Student: The target is a DUF4951 domain-containing protein from Pseudomonadota, possibly just one domain of it, and the binder is a nanobody.

Target: MAASDTSKGVTNPEIPKLDRPLIPEGMTQSQFGKDVIGWGARPEGALQRLDTINASEVESMQEQGLTREMATQWKDFYSNEFSRNANNITAKNRVELMQKILDNWN

Starting nanobody: QVQLQESGGGLVQAGGSLRLSCAASGNIDSFYAMGWYRQAPGKEREFVAAIFSDGGTGYADSVKGRFTISRDNAKNTVYLQMNSLKPEDTAVYYCASVDMGYWGQGTQVTVSS

Predicted structure:
């Protein structure tokens, strides 16, 4: 199992980078990475989150300060990263994760 | 774009120490999570340690208390200090920008008994 497809080379350099979005004020970066976006937990962190995320978890994220706009901004950030480099599978998985979070939004 | 280069691996006797370095091309302040992973032959790559831009750290249970992750922003470098090394720590160690999905090429650590 590959940890991720690395960004070995930008395939679409004409697409500008986006700034990283904010995280909720009520979360540490470790909490956001673990509970929302799948940073640092395992090489396949976003895939693990994608397999387990449900409406109850999304409600919990909202209670901790995640807004629909923030979730959309993070989806757009990783969509842009994947568009810049189609080999960045981590970015692709995080787009799917953020979309599943949005799909479970109440 | 961003390149990560590990160094500091080698052969060491059990109980010994090594310090791994990960030099980043680019400003590592723009990375929210930097980390180390390792992969032994025939095994899946596993998490070792992470450091976040807010100063928080996290460790795998198997290394907690023996390994320390740190960063030096002036040098664009993340370090892994490995103490009390055991033969089971033998692996290729990879530096990663975990928030951005960038990986280094890896450095071999071999701990002999």
């Amino acid at each position: 199992m590959a940890a991720s497809d690395t960004s070995k080379g930008v395939t679409n350099p004409e697409i500008p980078k986006l700034d990283r979005p904010l995280i909720p004020e009520g979360m540490t970066q470790s909490q956001f990475g673990k509970d929302v976006i799948g940073w640092g937990a395992r090489p396949e962190g976003a895939l693990q989150r994608l397999d387990t995320i449900n409406a109850s978890e999304v409600e919990s994220m909202q209670e901790q300060g995640l807004t629909r706009e923030m979730a959309t901004q993070w989806k757009d950030f990783y969509s842009n990263e994947f568009s810049r480099n189609a080999n960045n599978i981590t970015a692709k998985n995080r787009v799917e994760l953020m979309q599943k979070i949005l799909d479970n939004w109440n | 774009q961003v390149q990560l280069q590990e160094s500091g691996g080698g052969l060491v006797q059990a109980g010994g120490s090594l310090r791994l370095s990960c030099a980043a091309s680019g400003n590592i302040d723009s990375f929210y999570a930097m980390g180390w992973y390792r992969q032994a032959p025939g095994k899946e790559r596993e998490f070792v340690a992470a450091i976040f831009s807010d100063g928080g750290t996290g460790y795998a249970d198997s290394v907690k208390g023996r390994f320390t992750i740190s960063r030096d922003n002036a040098k664009n470098t993340v370090y892994l200090q490995m103490n009390s090394l055991k033969p089971e720590d033998t692996a290729v160690y990879y530096c990663a920008s975990v928030d951005m999905g960038y990986w280094g090429q890896g450095t071999q650590v071999t701990v002999s008994s």

What is the site like?

Tutor: It spans helices and loops, mixing the target's aromatic W39, F77 and Y78 with polar and charged residues such as R20, Q29 and R94. The nanobody's CDR1 lies by R20 and W39, CDR2 by Q29, and CDR3 by W39, F77 and R94. Numbering runs sequentially along each chain, without an antibody scheme. All structures and binding outcomes here are computed, not measured.

Student: What does F52→T in the binder's CDR2 do?

Tutor: It is predicted to weaken binding. The phenylalanine rests against target Q29 and S30, whereas the threonine mutant has no reliable pose. A short, branched side chain probably cannot cover the same surface.

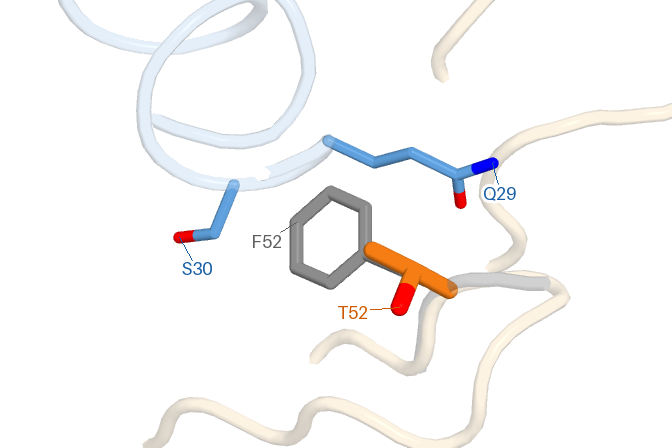
F52→T overlaid on the earlier pose near target Q29 and S30, with the old side chain gray, the new one orange and target residues blue. Only one of the repeated predictions is pictured each time, with dashes for its possible hydrogen bonds; the text follows the consensus of the predictions, so the two can differ.

Student: And A33→L in CDR1?

Tutor: The calculation strongly disfavors it. Alanine sits against target W39, and with leucine the complex cannot be placed with confidence. There may be too little room beside that ring.

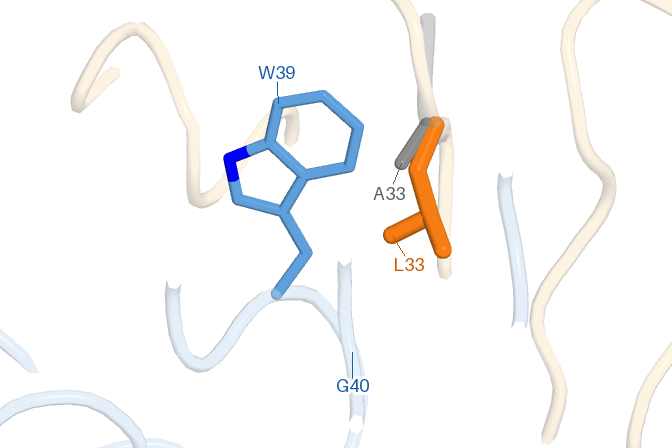
A33→L overlaid on the earlier pose, with target W39 and G40.

Student: What about F52→Y + M100→L?

Tutor: The pair is predicted to strengthen binding greatly, giving a new best design so far. Tyrosine keeps the contacts with target Q29 and S30 and also reaches W39. In CDR3, leucine lies against target F77 and E81 and keeps the backbone hydrogen bond to N88, just as methionine does. Binder Y32 also gains a hydrogen bond to target Q29. This mutant alone cannot divide the credit between the substitutions.

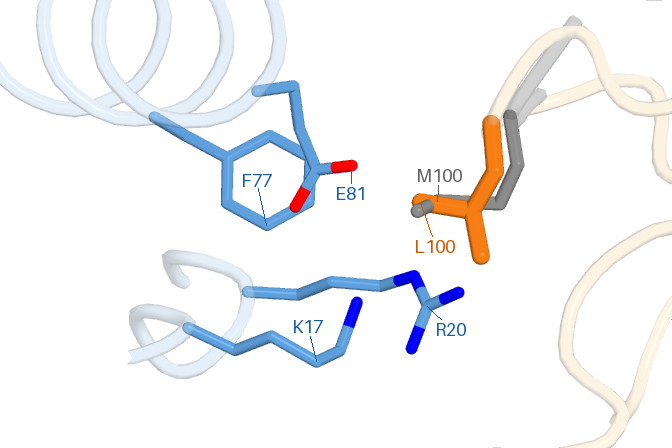
M100→L with target R20, F77 and E81.

Student: With those carried forward, how does D54→V in CDR2 fare?

Tutor: Predicted binding is much weaker. The aspartate nestles against target Q29, with hydrogen bonds involving both backbones, while valine leaves the pose uncertain. Its nonpolar side chain cannot hydrogen bond, and its branching may distort the loop.

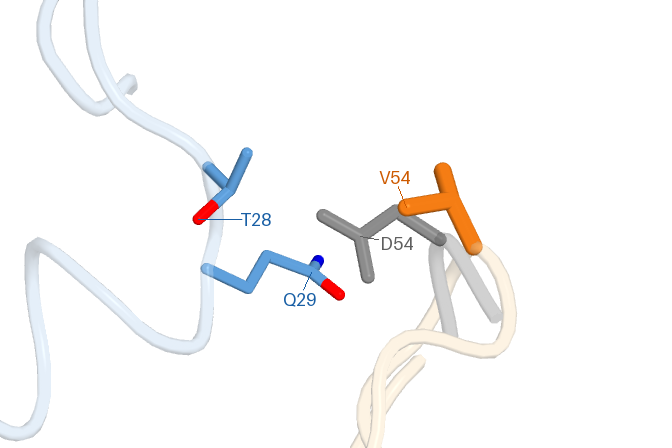
D54→V overlaid on the earlier pose, with target T28 and Q29.

Student: What happens with G58→D, also in CDR2?

Tutor: It is favored by the calculation and joins the best design so far. Glycine has no lasting contact with the target. Aspartate hydrogen bonds to target S30 and forms a salt bridge with K34, so a carboxylate seems to use polar partners that glycine cannot reach.

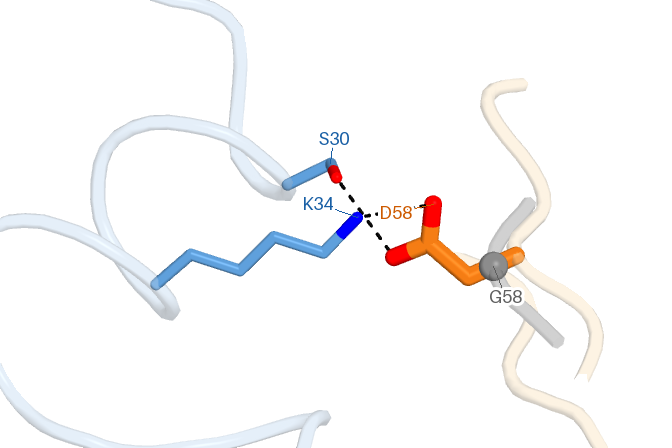
G58→D with target S30 and K34.

Student: And G101→L + Y102→F in CDR3?

Tutor: Together they are predicted to weaken binding sharply. Leucine touches target N88 and T90, but glycine's backbone hydrogen bond to T6 is gone. Phenylalanine loses the tyrosine's contact with T6 as well. Letting go of T6 may be the cost, though either substitution could be responsible.

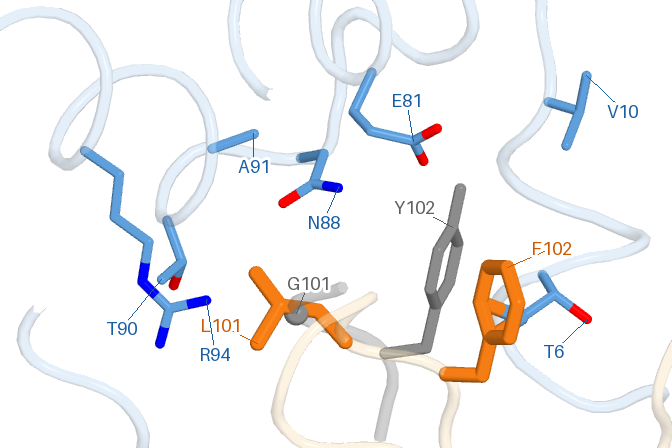
G101→L + Y102→F with target T6, N88 and T90.

Student: How about D29→N + D58→N?

Tutor: This mutant is heavily disfavored by the calculation. In CDR1, binder position 29 loses its salt bridge to target R20. Position 58 still touches target K34, but without the salt bridge or the hydrogen bond to target S30. Asparagine is about the size of aspartate, so the missing charges are the likely cause, in unknown shares.

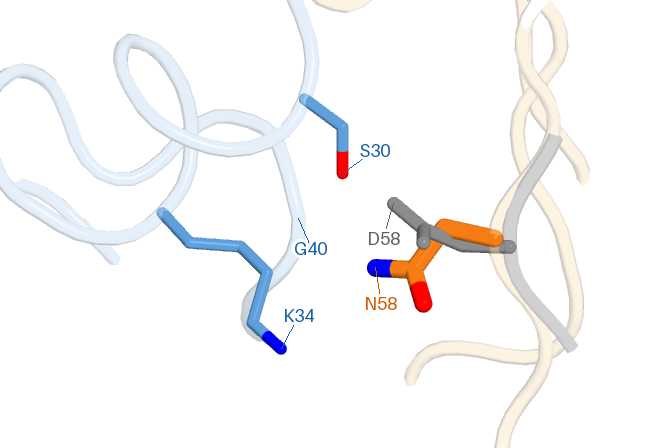
D58→N with target S30, K34 and G40.

Student: What does N27→W in CDR1 do?

Tutor: It leaves predicted binding about the same and is not kept. The asparagine's backbone hydrogen bond to target K17 gives way to a glancing contact. The large ring apparently finds little to rest against.

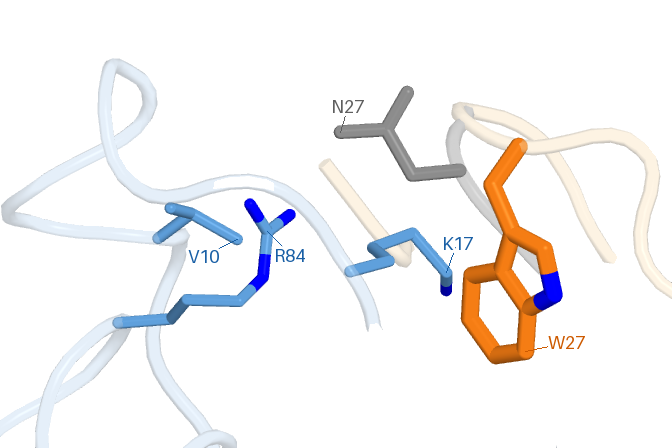
N27→W with target V10, K17 and R84.

Student: And Y52→F?

Tutor: The reversal is predicted to weaken binding. Both rings lie against target Q29 and S30, but with phenylalanine, binder Y32 loses its backbone hydrogen bond to target Q29, and binder D58 its bond to target S30. The hydroxyl may help seat the neighboring residues. This supports a role for tyrosine in the earlier pair, while leucine's contribution stays unknown.

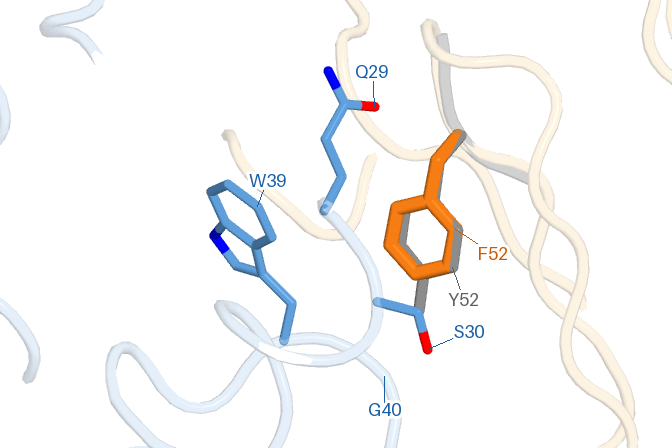
Y52→F with target Q29, S30 and W39.

Student: What about G101→P?

Tutor: The calculation disfavors it by a wide margin. Glycine's backbone hydrogen bonds to target T6, and with proline no dependable pose emerges. Proline lacks a backbone NH and restricts the loop's shape, either of which could matter.

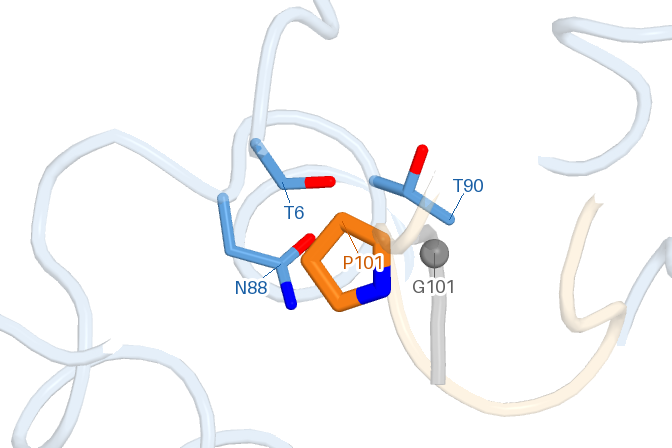
G101→P overlaid on the earlier pose, with target T6, N88 and T90.

Student: How does Y52→E fare?

Tutor: It is predicted to weaken binding greatly. The ring against target Q29 and S30 is gone, and the model cannot settle on a pose. A flexible, charged side chain seems a poor replacement for that flat surface.

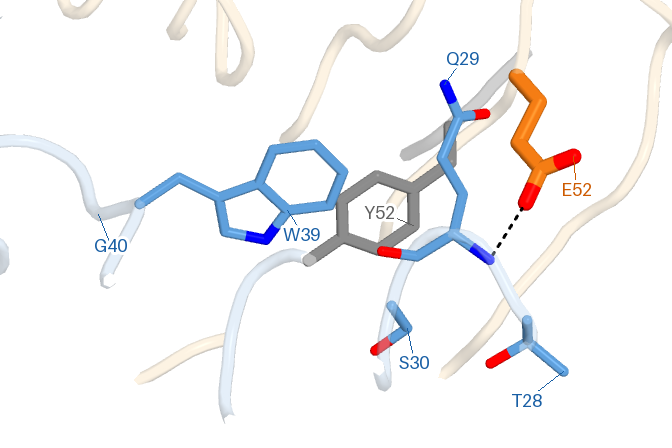
Y52→E with target Q29, S30 and W39.

Student: And D29→N + Y52→N?

Tutor: Predicted binding falls steeply. The mutant removes both the charge that pairs with target R20 and the ring against target Q29 and S30. Its pose is unreliable, and the two effects cannot be separated.

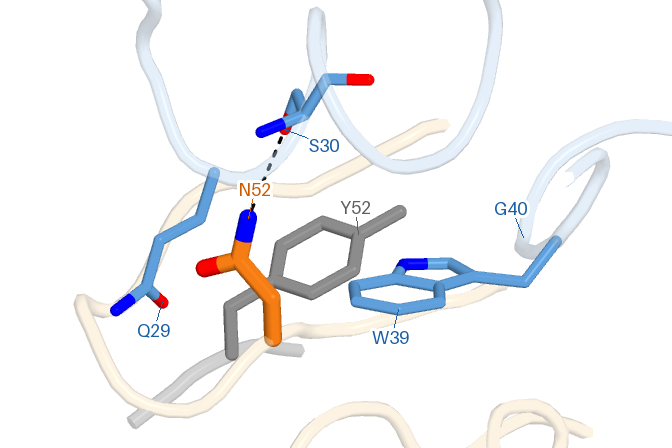
Y52→N with target Q29, S30 and W39.

Student: What happens with Y32→H + V98→N, in CDR1 and CDR3?

Tutor: The combination is strongly disfavored by the calculation. Histidine still touches target R20 and W39 and hydrogen bonds to Q29, though it no longer packs against Q29. Asparagine keeps valine's contact with W39 and its backbone bond to target R94. So little changes that the contacts hardly explain the result. Perhaps W39 prefers less polar neighbors.

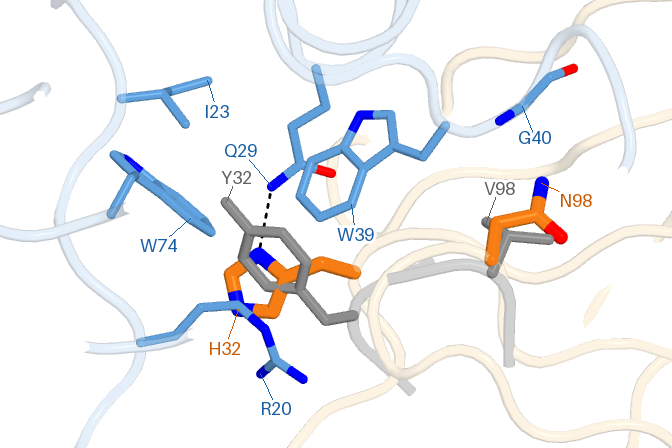
Y32→H + V98→N with target R20, Q29 and W39.

Student: What about Y52→G?

Tutor: A large loss of binding is predicted. Where tyrosine covers target Q29 and S30, glycine only grazes Q29. Binder Y32 loses its backbone bond to Q29, and framework Y37 shifts from target R42 and P43 to A41. Removing the ring seems to alter how the whole nanobody sits.

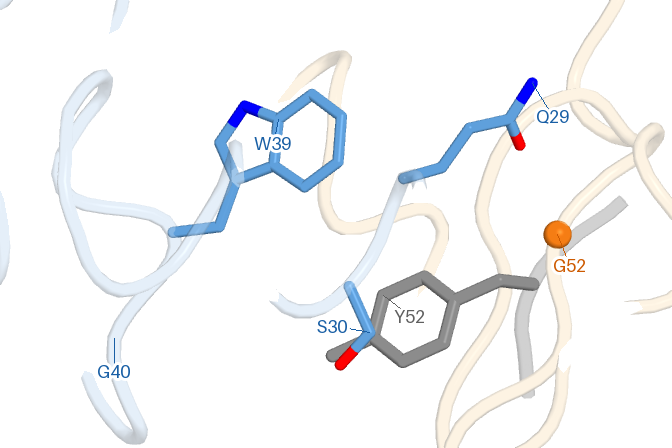
Y52→G with target Q29, S30 and W39.

Student: And Y52→F + D58→S?

Tutor: These are predicted to weaken binding greatly. Phenylalanine contacts target Q29, S30 and W39, but serine merely brushes S30, losing the aspartate's hydrogen bond there and its salt bridge to K34. Since Y52→F alone costs less, the loss of aspartate probably adds to the damage.

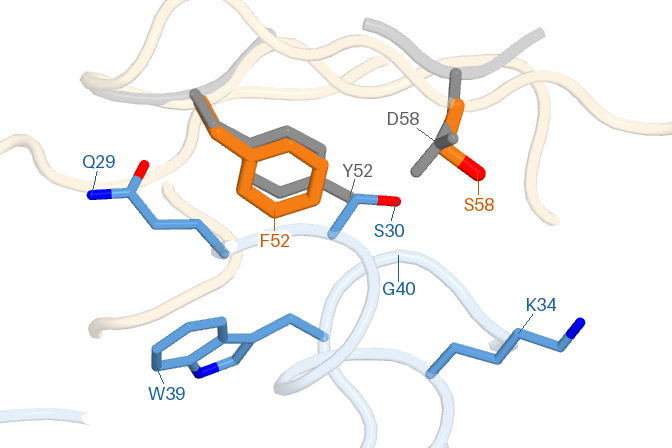
Y52→F + D58→S with target Q29, S30, K34 and W39.

Student: What does G101→D do?

Tutor: It is predicted to strengthen binding and is carried into the best design so far. Aspartate preserves glycine's backbone bond to target T6, adds a salt bridge to R42, and rests against T90 with a hydrogen bond. CDR1 also gains backbone bonds to target K17, R20 and R84, though a few contacts elsewhere lapse. A small acid appears to suit this spot between an arginine and a hydroxyl.

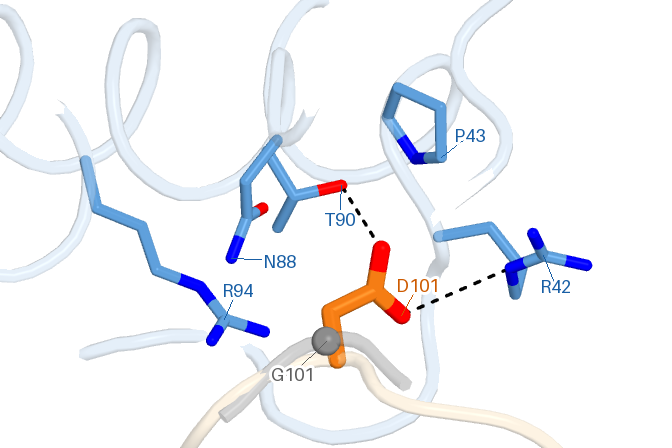
G101→D with target R42, N88 and T90.

Student: And D101→H?

Tutor: The calculation clearly and heavily disfavors it. Histidine keeps the bonds to target T6 and T90, touches S4 and hydrogen bonds to E44. However, the R42 salt bridge disappears, as do the CDR1 backbone bonds to K17 and R84. The new contacts apparently cannot make up for those losses.

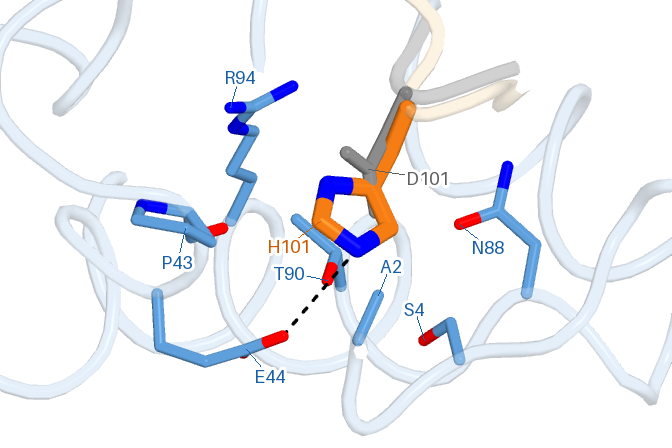
D101→H with target S4, E44 and T90.

Student: How about Y52→V + D54→N?

Tutor: Binding is predicted to be far weaker. Valine touches only target Q29, giving up tyrosine's reach to S30 and W39, and asparagine holds none of the aspartate's contacts with Q29. CDR2 seems to lose much of its grip, though neither substitution can be singled out.

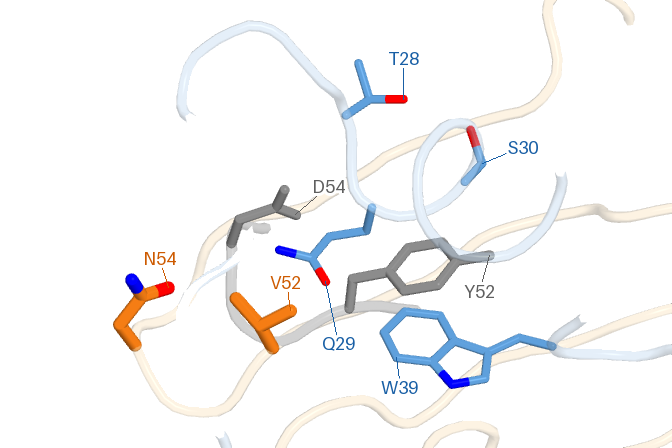
Y52→V + D54→N with target Q29, S30 and W39.

Student: Which design comes out best overall?

Tutor: The one carrying F52→Y + G58→D + M100→L + G101→D. It is predicted to bind far more strongly than the starting nanobody, and its modelled interface is confident.

Final nanobody: QVQLQESGGGLVQAGGSLRLSCAASGNIDSFYAMGWYRQAPGKEREFVAAIYSDGGTDYADSVKGRFTISRDNAKNTVYLQMNSLKPEDTAVYYCASVDLDYWGQGTQVTVSS

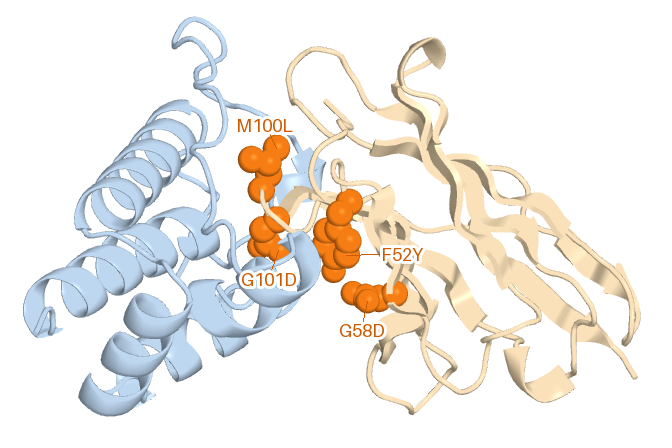
The final complex, with the target pale blue, the binder pale orange and the side chains that differ from the start as orange spheres.

Student: So what does this target want from a binder?

Tutor: The predictions favor close packing around target Q29 and W39, flanked by acidic side chains. Binder position 52 does best with an aromatic ring, tyrosine above phenylalanine. Position 33 does better with alanine than leucine, and Y32 and V98 are worth keeping, although they are only changed together.

Aspartate is favored at binder position 54 against target Q29, at 58 by target S30, and at 101 by target R42 and T90. The salt bridge from 58 to target K34 is absent from the final model, so it is less certain. Binder D29 pairs with target R20, but its value is never isolated. Binder D99, never varied, ties into target R20, Y78 and R94, while L100 lies against F77 and E81 with no separate evidence that it beats methionine.

The predictions argue against small or charged replacements for the ring at 52, neutralizing the acids, and proline or histidine at 101. Added bulk brings no predicted gain at 27 and a large predicted loss at 33.